Interviewer: A tyrosine on a target loop sits against several binder side chains at once. What are we looking at?

Designer: A site on a DUF2958 domain-containing protein from a Thermoanaerobaculia bacterium, met mainly by helix 3 of a 73-residue minibinder and the loop before it. Every structure and every effect on binding here is computed, with nothing measured.

Interviewer: The target sequence is: MNEPTATTPRHLEQLLPLLRRYVPATQLRFLWSLATDSEEAEAFANQLRELATTIDAMPLTYQGDRIARLHYFAPSADWWITELDAGDGTASHPRLEPQHQAFGLSRLFDDPELGYISLPELLRTPGVEIDLYWSPKSVEDLRARCAR

The starting binder, our first template, is: QEKSLVDQVVEILKPFSPDIAEEIREALKDTKDPKAILFTAVQRFRANGQFEDDPEKYQKALVSLRSLFDKAQ

Backbone model:
């Protein structure tokens, strides 16, 4: 099972370039071990495929509908992502360098703020994980829940 | 007499939210690997519990769950 064909499902190894850009490295290593070396390997492999599908389907910058479809959390912080920058895949402006960033709602202290989020900085945040069980919620819902 | 790992997870979470504890029990009913159980429990609890009105109870439950995870490592 070294290379996929047009009719063959994607193998986990083909997902790594994408997952490395969006999943914290420590979390990805742990998930990878579960997906390849546990009694629940098929279930975790499917979960990684679903995550990759969600990432691939994210609205690009300026195309979002203000629905957070990804969620990252750390012990005292949350990031709810509504849009991804097409930095590696866009040619919309030939003189702009691609950026690896997202757009969404950040709660680093008690007040959530909408804005751009550096994915490399997010992924290096101590204790950060991507939420594998996130159900999409609107920015308006999230602000209301944060206000209690 | 020794409680299963899933039972221990549920007992930690039940004082915080019986409903969340039962959701997590159902999600883990066929999971056997202890690392998978604890990883999934922590993830689901954080996904479901972060908007509860009692942050002190939430943090106590989260600390207890992570302690159980660390002991199982």
């Amino acid at each position: 099972m070294n290379e996929p064909t047009a009719t063959t499902p994607r193998h986990l190894e083909q997902l790594l370039p994408l997952l490395r850009r969006y999943v914290p490295a420590t979390q990805l290593r742990f998930l990878w071990s579960l997906a390849t070396d546990s009694e629940e390997a098929e279930a975790f492999a499917n979960q990684l495929r679903e995550l990759a599908t969600t990432i691939d389907a994210m609205p690009l910058t300026y195309q979002g509908d203000r629905i957070a479809r990804l969620h990252y959390f750390a012990p005292s912080a949350d990031w709810w992502i509504t849009e991804l920058d097409a930095g590696d895949g866009t040619a919309s402006h030939p003189r702009l360098e691609p950026q690896h960033q997202a757009f969404g709602l950040s709660r680093l202290f008690d007040d959530p703020e909408l804005g751009y989020i550096s994915l490399p900085e997010l992924l290096r945040t101590p204790g950060v994980e991507i939420d594998l069980y996130w159900s999409p919620k609107s920015v308006e819902d999230l602000r209301a829940r944060c206000a209690r | 007499q020794e409680k299963s790992l899933v039972d221990q997870v549920v007992e930690i979470l039940k004082p915080f939210s019986p409903d969340i504890a039962e959701e997590i029990r159902e999600a883990l009913k066929d999971t056997k690997d202890p690392k998978a159980i604890l990883f999934t429990a922590v993830q689901r609890f954080r996904a479901n519990g972060q908007f509860e009105d009692d942050p002190e109870k939430y943090q106590k439950a989260l600390v207890s769950l992570r302690s159980l995870f660390d002991k199982a490592q």

What happens with T31V in the loop, plus Q43P and Q50T in helix 3?

Designer: Predicted affinity is far lower, and the model cannot place this design reliably. In the template, binder Gln43 hydrogen-bonds to the target's Glu129 and the backbone of Ile130 and Leu132. Proline cannot do that and tends to break helices, though the other substitutions may also contribute.

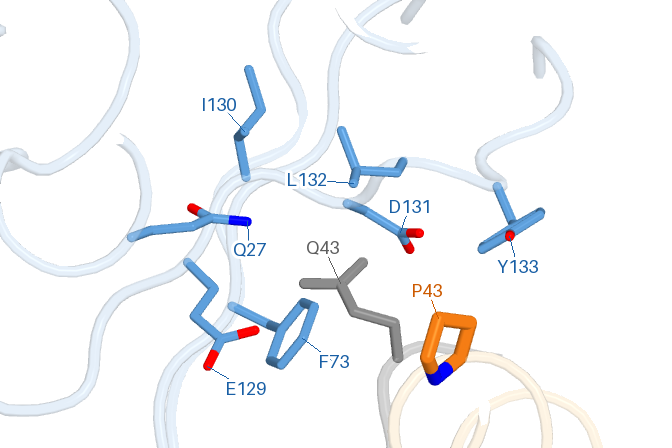
Q43P near target Glu129, Ile130 and Leu132, with the old side chain gray, the new one orange and target residues blue. Throughout, dashed lines are the polar contacts of just the one model drawn; the discussion ignores those that don't recur across predictions.

Interviewer: What about T31S alone?

Designer: It is expected to reduce affinity sharply, and the pose becomes uncertain. Binder Thr31 rests against target Glu40. Serine keeps the hydroxyl but lacks the methyl, so nonpolar bulk may matter here.

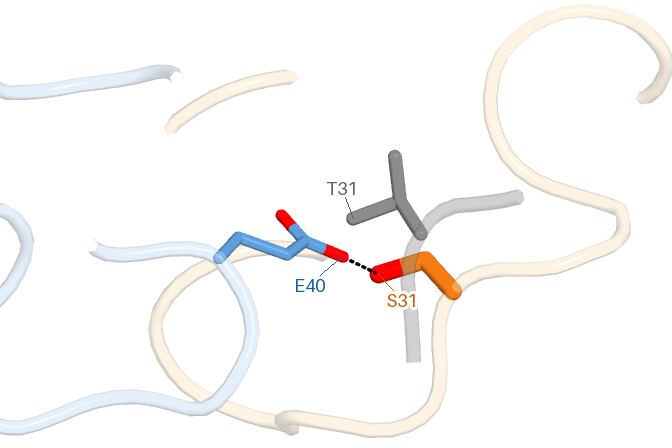
T31S beside target Glu40.

Interviewer: And Q43L by itself?

Designer: By the model, that design is much less likely to bind, with no dependable placement. Leucine suits a helix and is close to glutamine in size, which suggests that what it lacks is the amide's hydrogen bonds to the target loop.

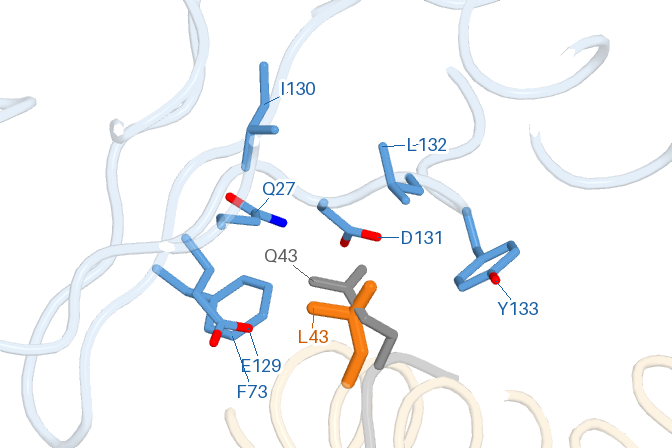
Q43L with target Phe73, Glu129, Ile130 and Leu132.

Interviewer: Suppose helix 3 takes A36V, Q43F and R44Y.

Designer: Predicted affinity falls a long way, and no trustworthy pose emerges. Binder Ala36 normally sits against target Phe44, and binder Arg44 against target Tyr133. Losing the Gln43 amide could be enough, but these substitutions cannot be separated.

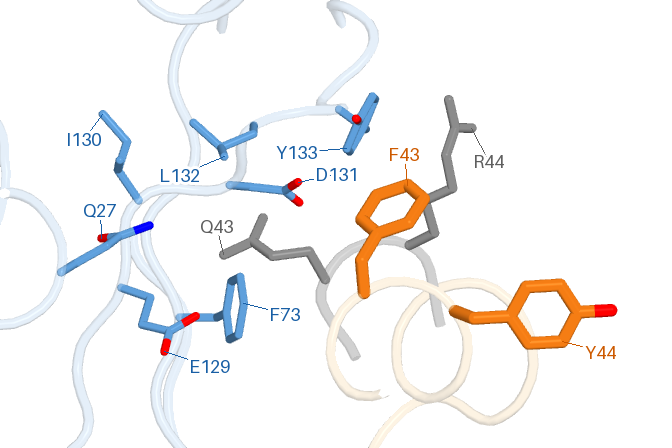
Q43F and R44Y near target Phe73, Glu129 and Tyr133.

Interviewer: How does R44Y do with N48D and Q50E?

Designer: The combination is expected to reduce affinity greatly, leaving the pose unresolved. Binder Asn48 has no consistent partner, and Gln50 only grazes the target's His71, Asp78 and Arg107. The design sheds a positive charge and adds negative ones near several target acids, so repulsion is plausible.

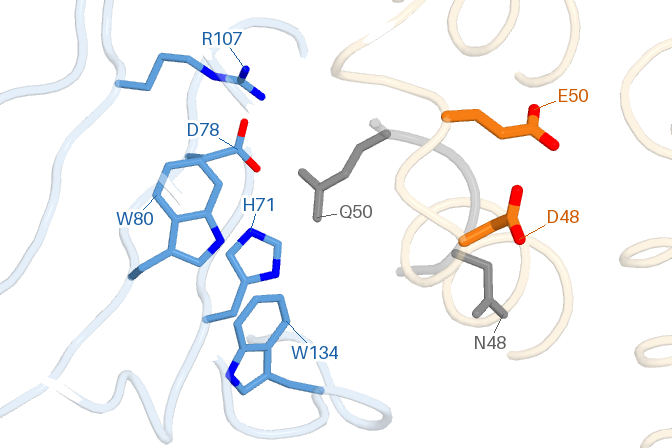
Q50E and N48D laid onto the template's pose, near target His71, Asp78 and Arg107.

Interviewer: What does K32N do in the loop?

Designer: Predicted affinity is lower, and the placement is doubtful. Binder Lys32 lies against target Glu39 and makes a backbone hydrogen bond to Glu40. Asparagine could keep that bond, so I suspect the missing length or positive charge.

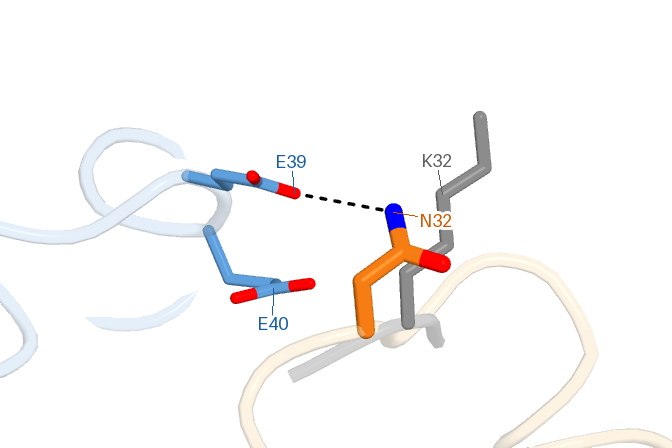
K32N beside target Glu39 and Glu40.

Interviewer: What about T31M, F39Y and R44L together?

Designer: They are expected to enhance affinity, and this design becomes the template. Binder Met31 keeps the contact with target Glu40 and also reaches Phe44. Binder Phe39 lay among the target's Phe30, Leu31, Leu34, Phe44 and Leu132; Tyr39 retains Phe30 and Leu31 and adds a hydrogen bond to Gln27. Binder Leu44 covers target Tyr133, as arginine did. No single substitution can take the credit.

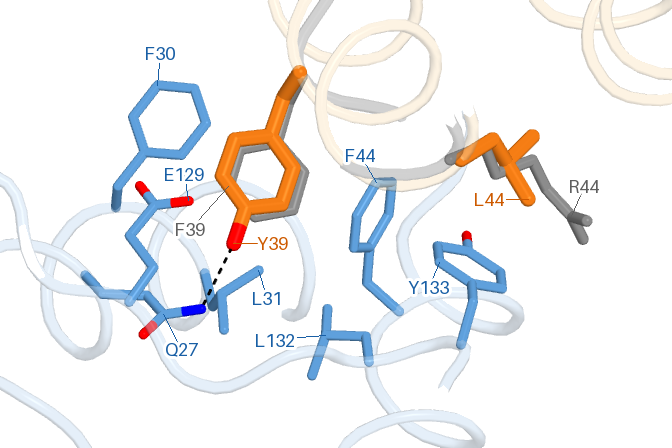
F39Y and R44L with target Gln27, Phe30, Leu31 and Tyr133.

Interviewer: On that template, how do L44V, Q50Y and F51W fare?

Designer: Predicted affinity is about unchanged, so the template stays. Binder Val44 still meets target Tyr133, while Tyr50 finds no lasting partner. Binder Trp51 rests on target Pro75, whereas Phe51 lay against Trp80, Leu142 and Arg145. Binder Glu52 also approaches the like-charged target Asp78, and binder Gln43 loses touch with Tyr133. The contacts do not explain why this costs nothing overall.

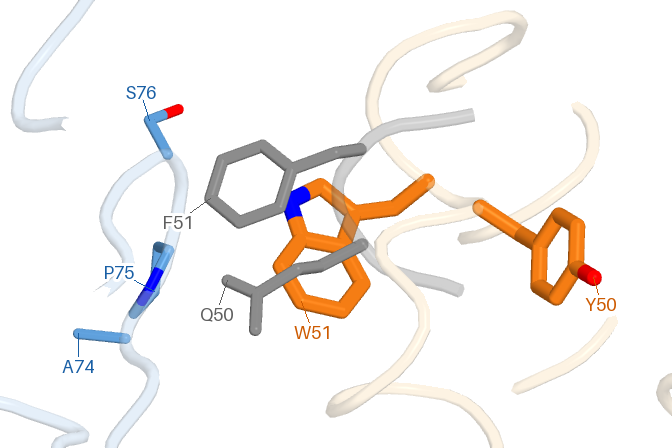
F51W and Q50Y near target Ala74, Pro75 and Ser76, with the old binder laid onto the new pose.

Interviewer: And T40I, in helix 3?

Designer: The model makes this design less likely to bind. Binder Ile40 keeps threonine's contact with target Tyr133 and adds Phe44, but binder Gln43 loses its hydrogen bond to the target's Ile130 backbone. The extra packing may come at the cost of a polar anchor.

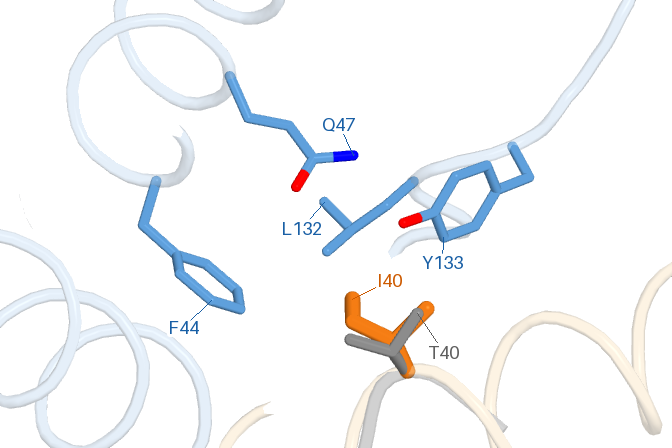
T40I with target Phe44 and Tyr133.

Interviewer: What comes of A36K?

Designer: Much lower predicted affinity, without a credible pose. Binder Ala36 puts just a methyl against target Phe44. Lysine might seem to suit the nearby target Glu40, but there is probably no room for it.

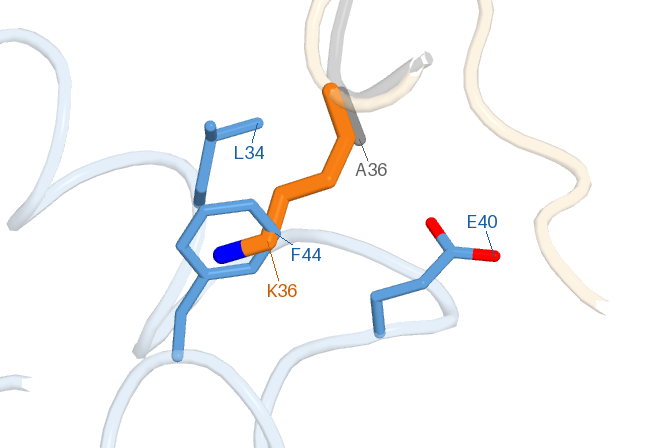
A36K laid onto the template's pose, near target Leu34, Glu40 and Phe44.

Interviewer: How about Y39G?

Designer: That is expected to reduce affinity severely, and the model finds no convincing arrangement. Glycine removes the ring that lies on target Phe30 and Leu31, along with the hydroxyl that bonds to Gln27. Its flexibility may also weaken the helix.

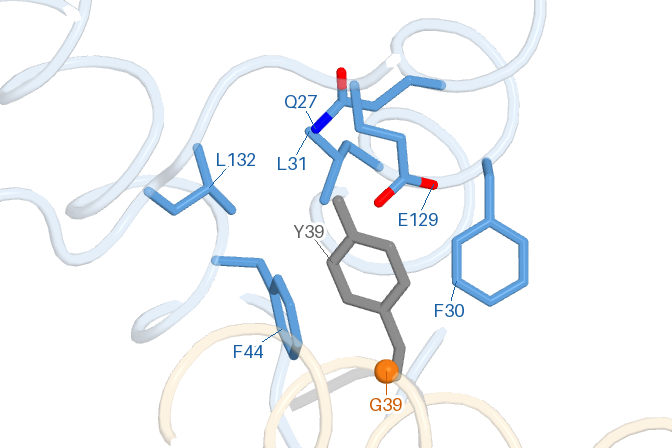
Y39G laid onto the template's pose, near target Gln27, Phe30 and Leu31.

Interviewer: Take K32D, L44A and F51L together.

Designer: This design is far less likely to bind, by the model. Binder Asp32 keeps the backbone hydrogen bond but puts negative charge beside target Glu39 and Glu40. Binder Ala44 offers target Tyr133 less surface, and binder Leu51 stays by target Arg145 while giving up Trp80 and Leu142. Any of these could contribute.

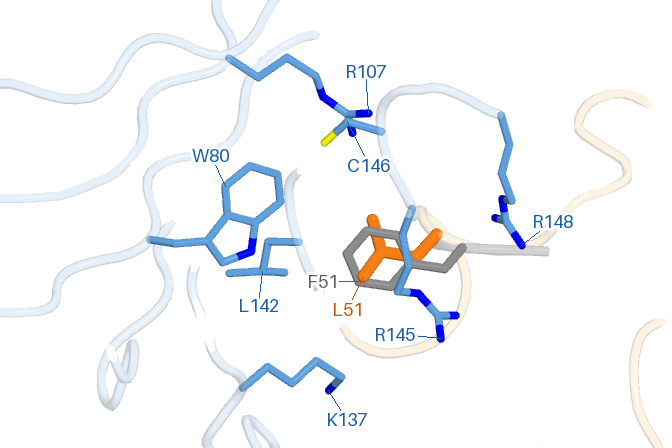
F51L with target Trp80, Leu142, Arg145 and Arg148.

Interviewer: What is the effect of K35H, in helix 3?

Designer: Predicted affinity goes down. Binder Lys35 lies against target Phe30, presumably using its long hydrocarbon stem, while histidine only brushes Phe30 and Leu34. Binder Gln43 also slips off target Tyr133, so the helix may sit less snugly.

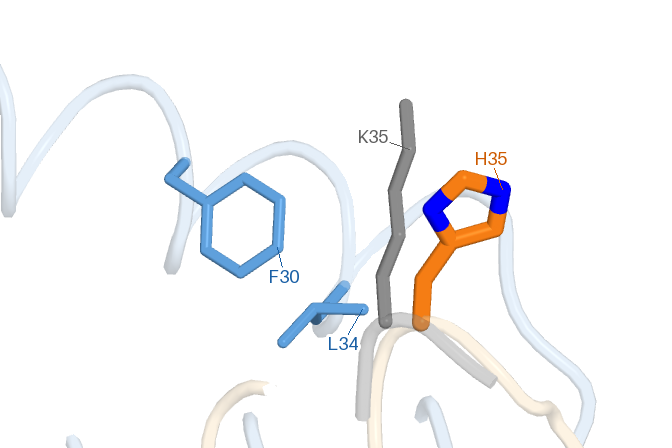
K35H beside target Phe30 and Leu34.

Interviewer: And Q50E on its own?

Designer: It is expected to reduce affinity. Binder Gln50 skims the target's His71, Asp78 and Trp80, whereas glutamate skims Arg145. Such faint contacts explain little, though an acid may be unwelcome near Asp78.

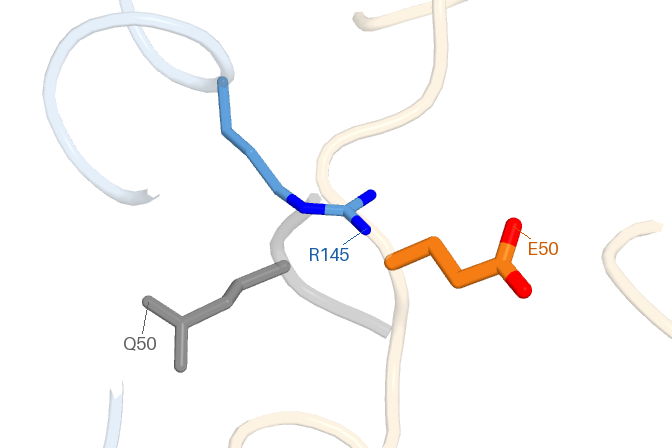
Q50E near target Arg145, with the old binder laid onto the new pose.

Interviewer: What about Q43E, R46A and E52R?

Designer: Predicted affinity is lower. Binder Glu43 loses glutamine's hydrogen bonds and faces the like charge of target Glu129. Binder Ala46 still touches target Phe73 but lacks arginine's bond to the Ala74 backbone, and binder Arg52 hardly reaches target Arg148. The loss of hydrogen-bond donors is a reasonable suspect, though no substitution is isolated.

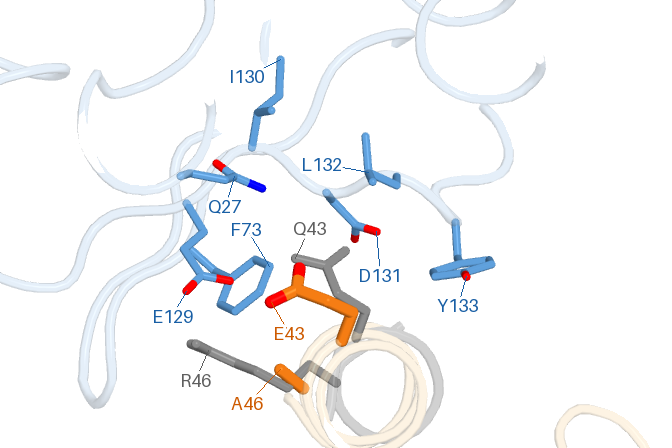
Q43E and R46A with target Phe73, Glu129 and Tyr133.

Interviewer: How does A36I turn out?

Designer: By the model, binding is much less likely, and the pose cannot be trusted. Hydrophobic isoleucine ought to suit target Phe44 chemically. Taken with the lysine result, this points to size as the limit at binder position 36.

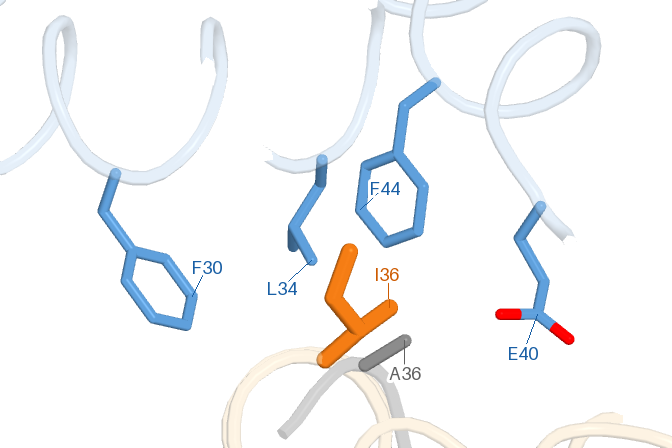
A36I laid onto the template's pose, near target Leu34, Glu40 and Phe44.

Interviewer: And A47S, farther along helix 3?

Designer: Predicted affinity is higher, and Ser47 is carried into the new template. Binder Ala47 touched target Tyr133; serine instead hydrogen-bonds to target Asp131. A small hydroxyl seems to satisfy that carboxylate without crowding its neighbors.

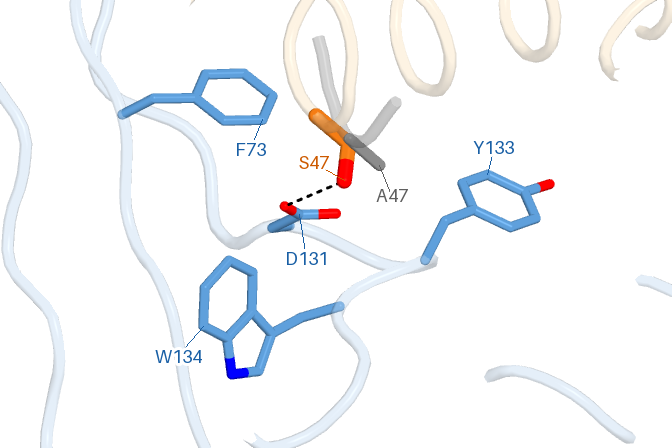
A47S with target Asp131 and Tyr133.

Interviewer: What does A36I do on this template?

Designer: It is again expected to reduce affinity steeply, with no reliable pose. Binder Ala36 now nestles against both Glu40 and Phe44 of the target, and the space still appears too tight for a branched side chain.

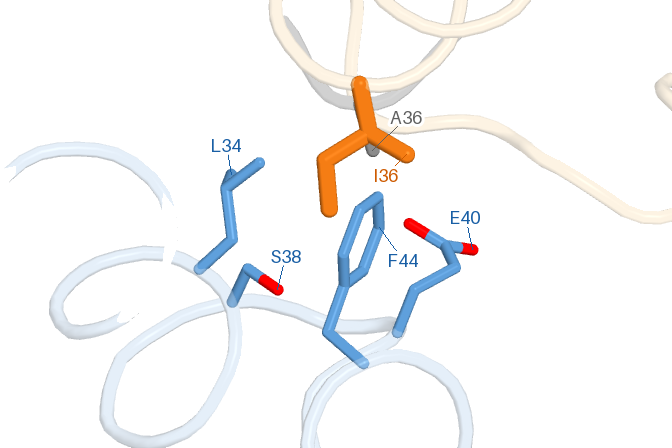
A36I laid onto the updated template's pose, near target Ser38, Glu40 and Phe44.

Interviewer: What about T40K?

Designer: The design is more likely to bind, by the model, and becomes the template. Binder Lys40 lies against target Tyr133 as threonine did, and binder Gln43 gains contact with target Phe73. Unlike isoleucine, lysine is unbranched and flexible, so it may cover the ring while letting Gln43 settle. No salt bridge appears to account for the gain.

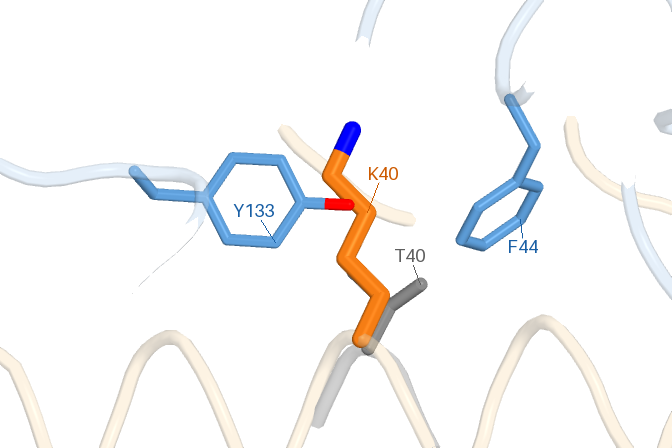
T40K with target Phe44 and Tyr133.

Interviewer: Which design comes out best overall?

Designer: That one, carrying T31M, F39Y, T40K, R44L and A47S. Its predicted affinity is far higher than the starting binder's, and the model is confident in its interface.

Its sequence is: QEKSLVDQVVEILKPFSPDIAEEIREALKDMKDPKAILYKAVQLFRSNGQFEDDPEKYQKALVSLRSLFDKAQ

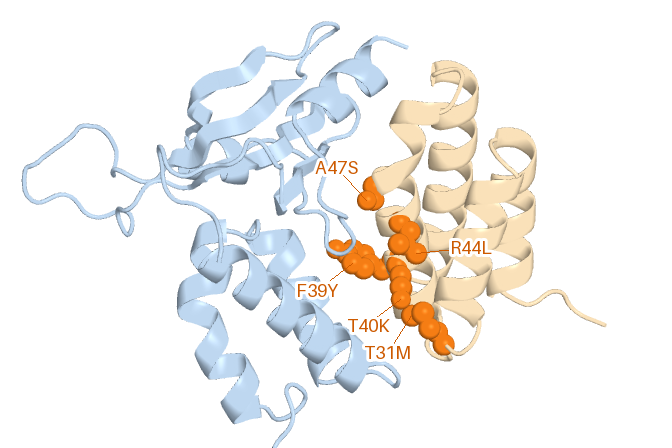
The final complex, with the target pale blue, the binder pale orange and side chains that differ from the start as orange spheres.

Interviewer: So what does this target want from a binder?

Designer: The predictions favor glutamine at binder position 43, bonding to target Glu129 and the backbone of Ile130 and Leu132. They favor an aromatic at 39, where the final tyrosine lies on the target's hydrophobic patch around Phe30 and Leu31 and bonds to Gln27 and Glu129. Position 36 should stay as small as alanine.

Around target Tyr133, they favor lysine at binder position 40 and accept leucine at 44, with serine at 47 reaching target Asp131. In the binder loop, Met31 and Lys32 suit the stretch around target Glu40. Binder Lys35 is worth keeping, and Arg46 and Phe51 cover target Phe73 and Trp80, though neither is changed in isolation.

They disfavor replacing binder Gln43, enlarging Ala36, shrinking positions 31 or 39, putting isoleucine at 40, and adding acids at 32 or 50, close to the target's own carboxylates.